User: How does this nanobody sit on its target, phosphoheptose isomerase?

Target: MKYVVDIDGTICFPGEGDAVYTHARPREDRIRRINQLYIEGNEVIYLTSRGMGRYNNDRQKAHDEFYEFTKKQLCEWGCMFDALYLGKPSGDIYIDDKGVSDHEFFN

Starting design: QLQLVESGGGLVQAGGSMRLSCAASGSTFGDLMGWHRQAPGKQRELVAAILGRNGAYDDSVKGRFTISRDNTKNTVYLQMNSLKVEDTAVYYCARIDMPSREDIYWGQGTQVTVSS

Modelled complex:
């Protein structure tokens, strides 16, 4: 099965202000749950809106600035994954027929 | 060339314990290391993986197997407790290059046989 997983607020607590990404704190219990999916042979994809608000939803600029940092951070947190994509449109609410809230999935 | 050498396999009675080792040489010791197993007539399956200090386990071995690493020796371990006949397989150490599983670097394998 293929799981597309958000990062900030989902598998980590964001930092404050200018340190929103650099001081994010991993949610280790949730990372272990997603890693369980990975080891069982599921495809795990992280998709994030990092940088999209800063660059007026310019996907290439968000990727160029944050991809390598985000990849390194996920590895430092022990996240096991098959792909990482930036360029998720920044929004307040996501409506999707395949969506599940983090609270519903992890609780 | 990448070299991963497994050791510690052999014959053990059901309920017993065994520790596998995987020594890496050259540039083989990576951030994500795994143990796979292949029973006769079955596909190779990932049973445990370690990234940094974080281990993950297939449900079939969770609570019985523990993966660990010693970065000073470039070695990964699999401690196997409460062994079952169903655990009989060739066990392979692997380096898994993220974010893709396409570049997996395998050891030669070591046989584990669990007798009833």
């Amino acid at each position: 099965m293929k799981y597309v997983v958000d990062i900030d607020g989902t598998i980590c607590f964001p930092g404050e202000g200018d340190a929103v990404y650099t001081h994010a704190r991993p949610r280790e219990d949730r990372i272990r749950r997603i890693n369980q999916l990975y080891i069982e042979g599921n495809e795990v994809i992280y998709l994030t809106s990092r940088g999209m608000g800063r660059y007026n939803n310019d996907r290439q600029k968000a990727h160029d600035e944050f991809y390598e940092f985000t990849k390194k951070q996920l590895c430092e947190w022990g996240c096991m994954f098959d792909a990482l994509y930036l360029g998720k449109p920044s929004g307040d609410i996501y409506i999707d027929d395949k969506g599940v809230s983090d609270h519903e999935f992890f609780n | 060339q990448l070299q991963l050498v497994e050791s510690g396999g052999g014959l053990v009675q059901a309920g017993g314990s065994m520790r596998l080792s995987c020594a890496a040489s050259g540039s083989t010791f990576g951030d994500l290391m795994g143990w796979h197993r292949q029973a006769p007539g079955k596909q190779r399956e990932l049973v445990a993986a370690i990234l940094g200090r974080n281990g993950a386990y297939d449900d079939s071995v969770k609570g019985r197997f523990t993966i660990s690493r010693d970065n000073t020796k470039n070695t990964v371990y699999l401690q196997m407790n409460s062994l079952k006949v169903e655990d009989t397989a060739v066990y392979y150490c692997a380096r898994i290059d993220m974010p893709s599983r396409e570049d997996i670097y395998w050891g030669q394998g070591t046989q584990v046989t669990v007798s009833s």

Model: The binder's Leu32, Leu51, Ala56 and Met98 gather around target Met80, in a hydrophobic patch that includes Tyr38, Ile39 and Phe81. Binder Arg101 forms a salt bridge with target Asp82. All structures and binding effects here are computed, not measured. Numbering runs sequentially along each chain, without an antibody scheme.

User: What does L51Y do in CDR2?

Model: It is predicted to weaken binding. Leucine rests against target Gly78, Cys79 and Met80, whereas the tyrosine candidate has no reliable placement, perhaps because the ring is too bulky.

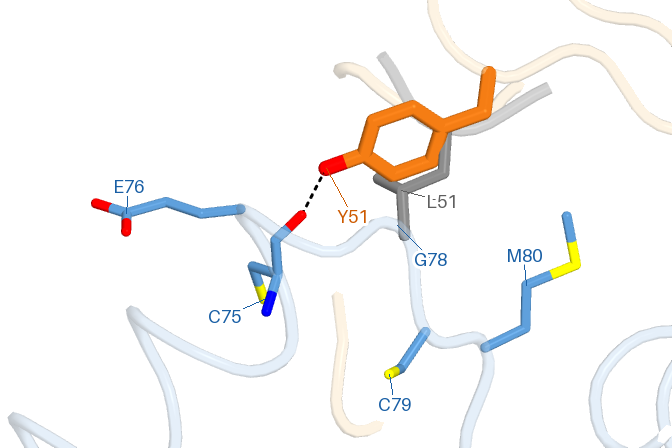
L51Y near target Gly78, Cys79 and Met80, with the old side chain gray, the new orange and the target blue. These views use one predicted model apiece and draw its polar contacts as dashes; the discussion ignores those that don't recur across predictions.

User: And I50V next door?

Model: The score is essentially unchanged. Both side chains only graze target Met80, so the lost carbon probably matters little. Ile50 stays.

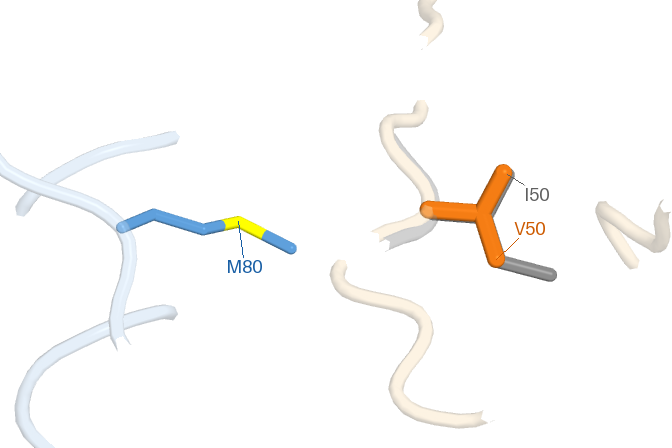
I50V beside target Met80.

User: What about T28I in CDR1?

Model: This is a predicted loss. Threonine has no lasting target contact and the candidate's pose is uncertain, so contacts don't explain it.

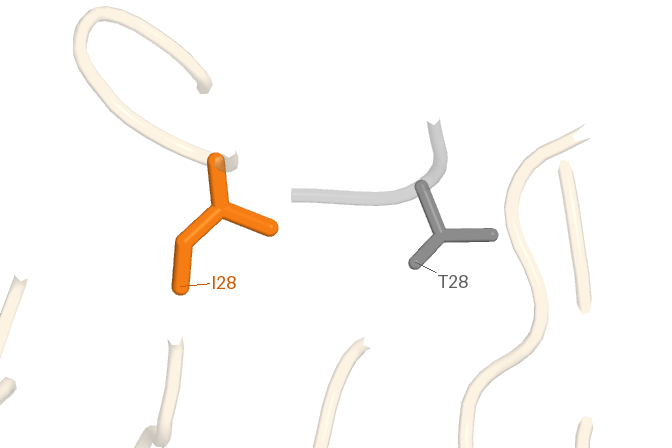
T28I overlaid on the earlier pose, with no target residue nearby.

User: How does P99R fare in CDR3?

Model: It scores about level and is not kept. Proline lies against target Phe81 and Ala83, while arginine only brushes Tyr67 and Asp82. Binder Met98 gains a backbone hydrogen bond to target Tyr38, possibly offsetting losses here and at binder Ala49 and Asp59.

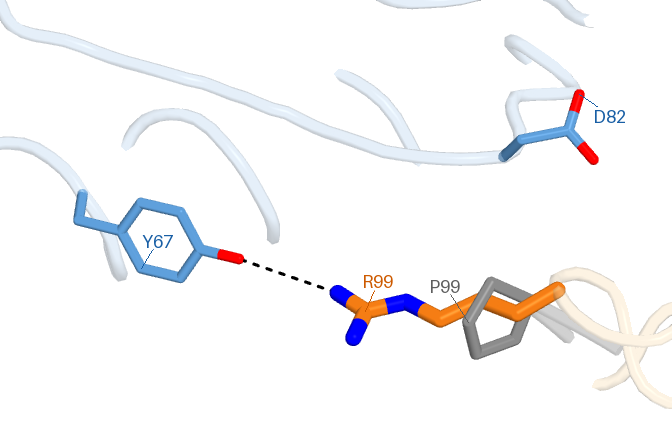
P99R near target Tyr67 and Asp82, with the old binder overlaid on the new pose.

User: What happens with L32Y in CDR1?

Model: The modelled interaction gets much weaker. Leucine nestles against target Tyr38 and Met80. With tyrosine no dependable pose emerges, suggesting a poor fit for a ring.

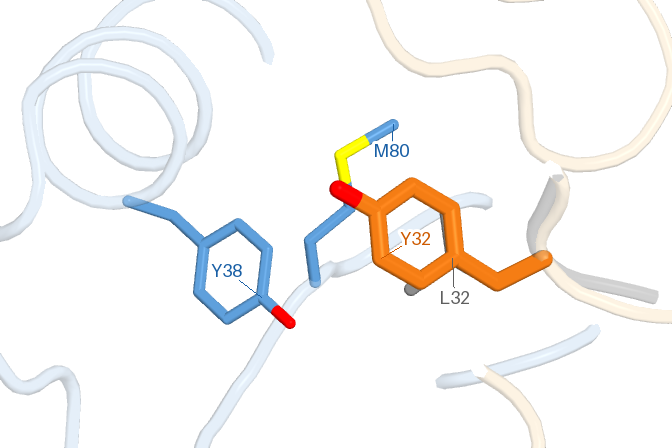
L32Y on the earlier pose, beside target Tyr38 and Met80.

User: And L32W?

Model: It is also far inferior by the score, with an unresolved pose. Tryptophan is hydrophobic but probably too large for leucine's space.

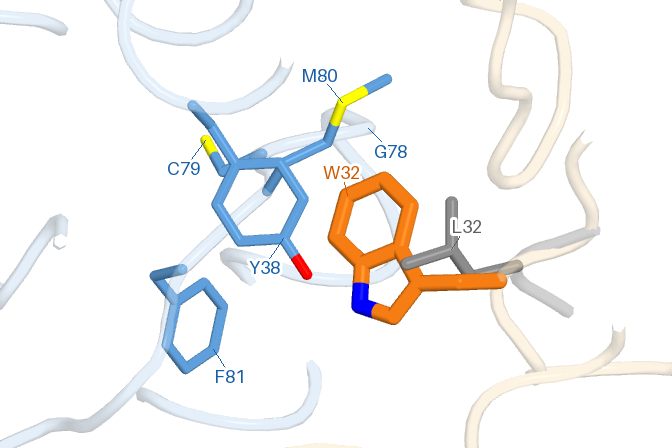
L32W near target Tyr38, Met80 and Phe81.

User: What does R101M do in CDR3?

Model: The candidate is predicted to bind more weakly. Besides its salt bridge, arginine leans on target Tyr38 and hydrogen-bonds to the backbones of Tyr38 and Asn42. Methionine cannot supply those polar links, and the binder's placement becomes doubtful.

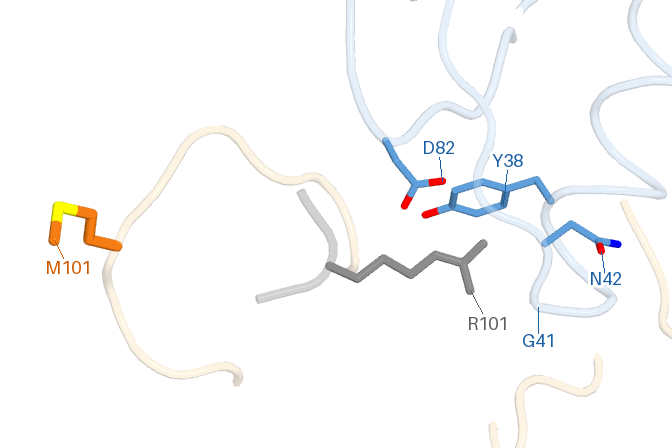
R101M on the earlier pose, near target Tyr38, Asn42 and Asp82.

User: And R101V?

Model: The predicted loss is large, with no trustworthy pose. Valine lacks arginine's reach as well as its charge, which may add to the cost.

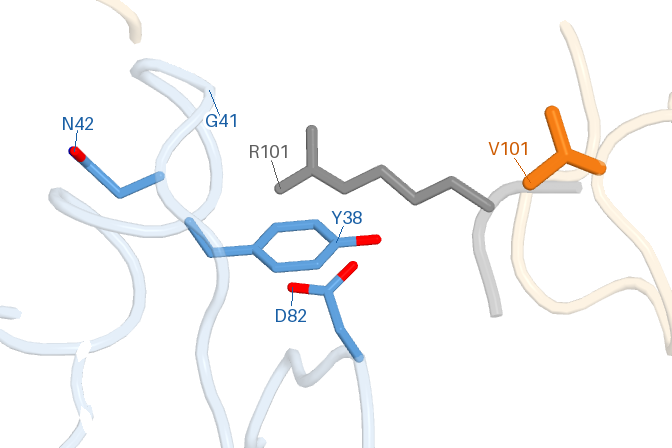
R101V on the earlier pose, near target Tyr38, Asn42 and Asp82.

User: What about P99M?

Model: It is predicted to bind much more tightly and becomes the best design so far. Methionine keeps proline's contacts with target Phe81 and Ala83 and adds Lys71 and Asp82, so its flexible, nonpolar chain seems to cover this surface better. Binder Met98 also settles against target Tyr38 and gains a backbone hydrogen bond to it, though binder Ala49 leaves target Met80.

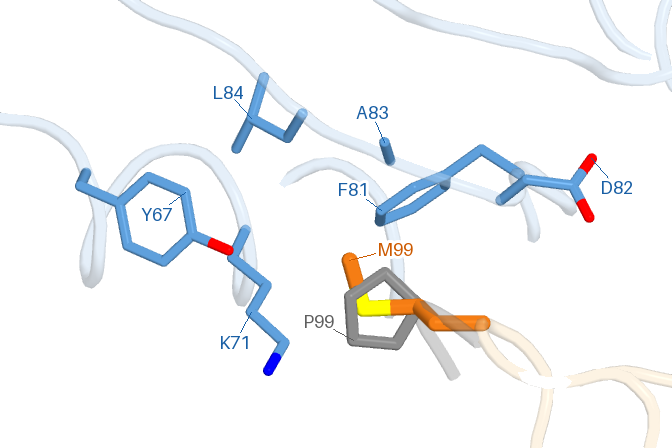
P99M among target Lys71, Phe81, Asp82 and Ala83.

User: With Met99 carried forward, what does R101L do?

Model: Predicted binding weakens sharply, and the pose is uncertain. Leucine can neither pair with target Asp82 nor donate arginine's hydrogen bonds, which is the likely cause.

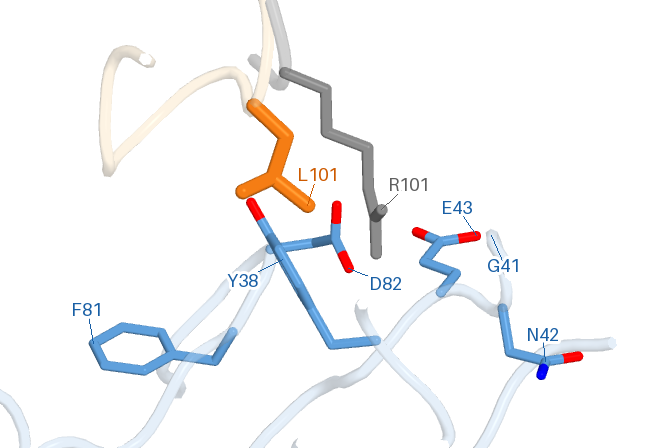
R101L on the earlier pose, near target Tyr38, Asn42 and Asp82.

User: How about L32I?

Model: It is inferior by the score. Isoleucine still meets target Tyr38 and Met80, and binder Phe29 gains target Glu76. However, binder Asn54 and Ala56 lose target Gly78 and Met80, respectively. Branching nearer the backbone may shift how CDR2 sits.

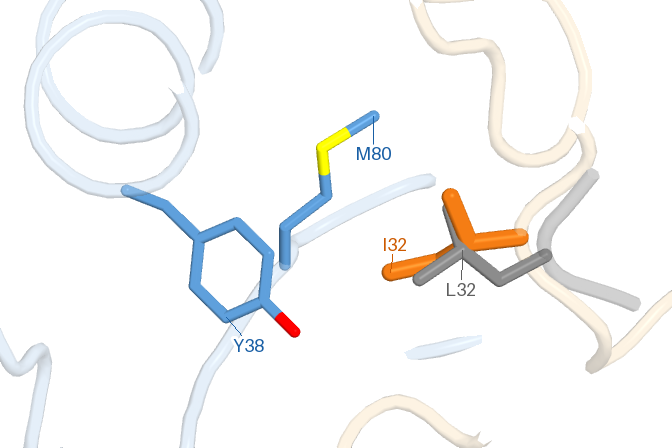
L32I beside target Tyr38 and Met80.

User: What does M98V do in CDR3?

Model: It brings a large predicted loss. Methionine spans target Tyr38, Met80 and Phe81. Valine is probably too short for that, and the candidate cannot be placed reliably.

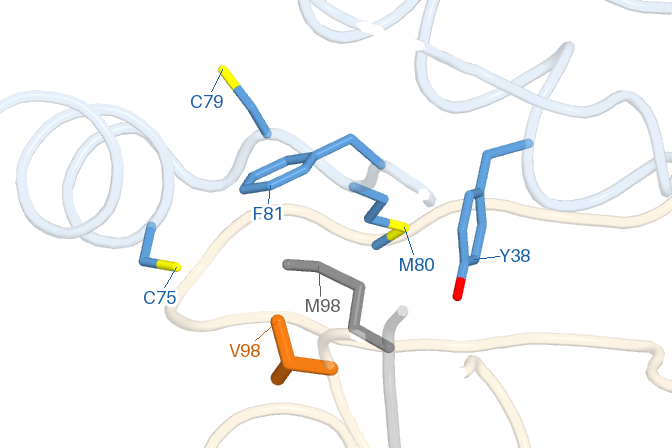
M98V on the earlier pose, near target Tyr38, Met80 and Phe81.

User: And L32H?

Model: The modelled interaction gets far weaker, with no clear pose. A polar ring seems a poor substitute for leucine against target Tyr38 and Met80.

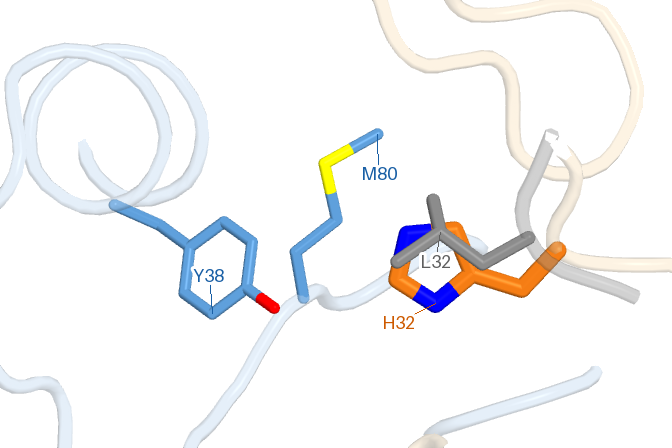
L32H beside target Tyr38 and Met80.

User: What about Y57F in CDR2?

Model: Predicted binding holds steady, and Tyr57 stays. Either residue hydrogen-bonds to target Gln36 through its own backbone, so the hydroxyl appears dispensable.

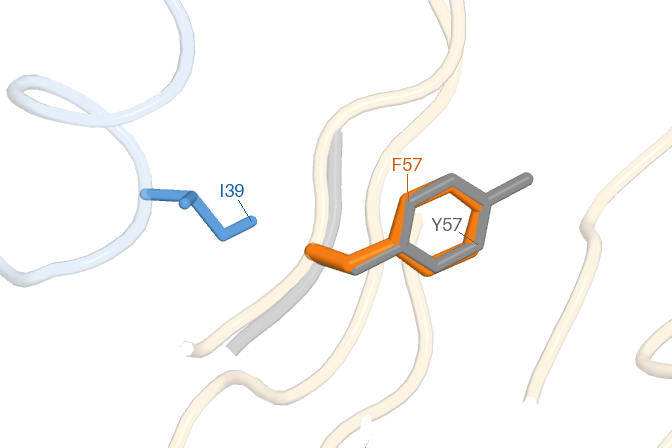
Y57F near target Ile39.

User: How does M99F compare?

Model: It is predicted to bind more weakly than the best design so far. Phenylalanine retains target Lys71, Phe81 and Asp82 but loses Ala83. A rigid ring may follow this surface less closely than methionine.

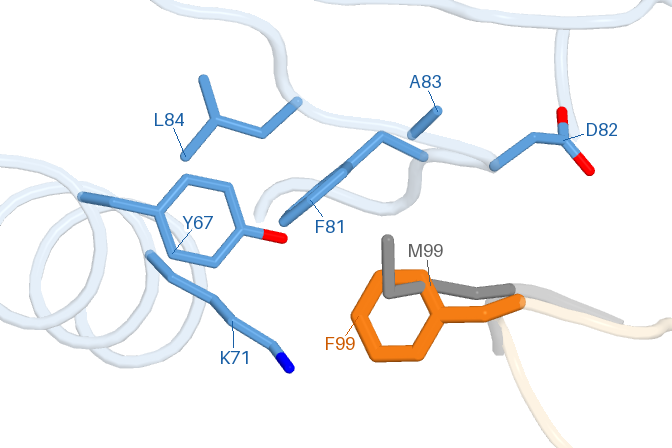
M99F among target Lys71, Phe81, Asp82 and Ala83.

User: And M98Q?

Model: This swap is predicted to weaken binding. Glutamine keeps the backbone hydrogen bond to target Tyr38, stays against Phe81 and adds a bond to that residue's backbone. It gives up packing against target Tyr38 and Met80, which apparently matters more.

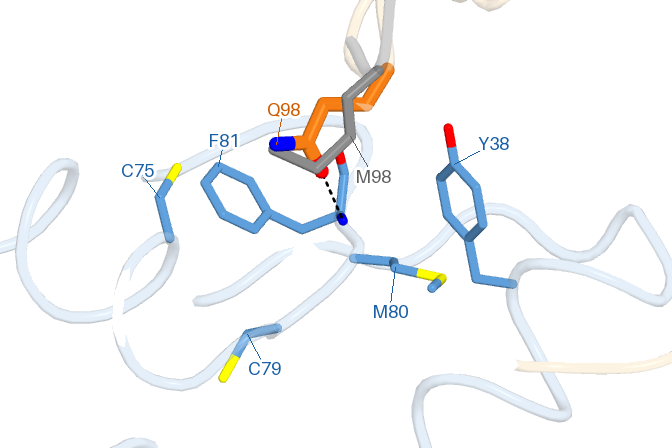
M98Q near target Tyr38, Met80 and Phe81.

User: What does N54I do in CDR2?

Model: The modelled interaction gets stronger, making this the best design so far. Asparagine touches target Gly78 and hydrogen-bonds to the backbone of Trp77. Isoleucine drops that bond but keeps Gly78 and reaches target Glu28 and Arg32, plausibly using the nonpolar parts of their side chains. The gain comes despite binder Arg53 approaching the similarly charged target Arg32.

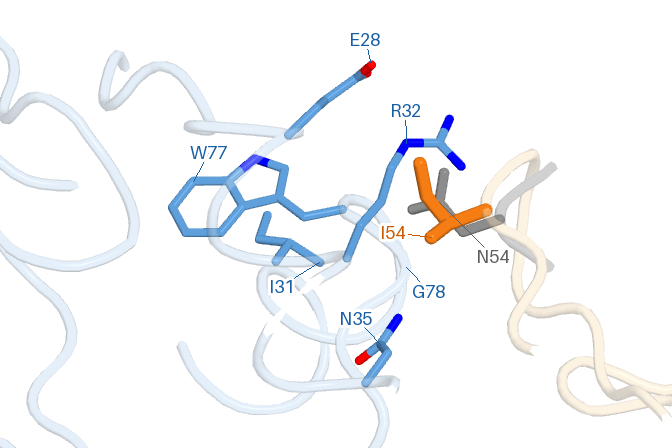
N54I among target Glu28, Arg32, Trp77 and Gly78.

User: With Ile54 carried forward too, what about I50R?

Model: It is far inferior by the score. Arginine, like isoleucine, only skims target Met80, and binder Arg53 is no longer close to target Arg32. These contacts don't account for the loss.

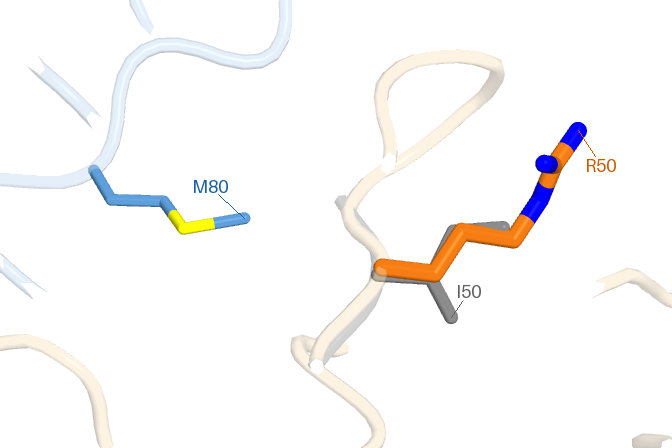
I50R beside target Met80.

User: Which design ranks highest overall?

Model: N54I+P99M does. It is far superior to the start by the score, and its predicted interface is moderately confident.

Final design: QLQLVESGGGLVQAGGSMRLSCAASGSTFGDLMGWHRQAPGKQRELVAAILGRIGAYDDSVKGRFTISRDNTKNTVYLQMNSLKVEDTAVYYCARIDMMSREDIYWGQGTQVTVSS

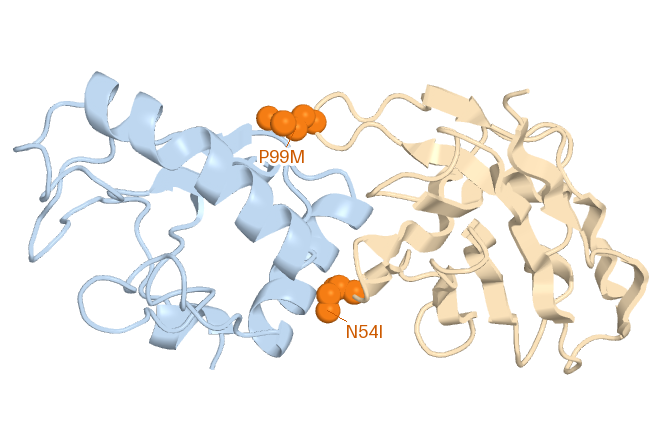
The final complex, with the target pale blue, the binder pale orange and the N54I+P99M side chains as orange spheres.

User: What does this target want from a binder?

Model: The predictions favor well-fitted nonpolar side chains around target Tyr38, Met80 and Phe81: leucine at binder positions 32 and 51, and methionine at 98 and 99. They also favor isoleucine at 54, against target Glu28, Arg32 and Gly78, and arginine at 101, to engage target Asp82 and the nearby backbone. Binder Leu46 and Ala56 cover target Ile39, while binder Lys62 and the Tyr57 backbone hydrogen-bond to target Gln36.

In the binder, the predictions disfavor aromatic rings at 32, 51 and 99, isoleucine at 28 or 32, valine or glutamine at 98, nonpolar replacements at 101, and arginine at 50. Shape appears to matter as much as hydrophobicity, since even leucine's isomer is inferior by the score at 32.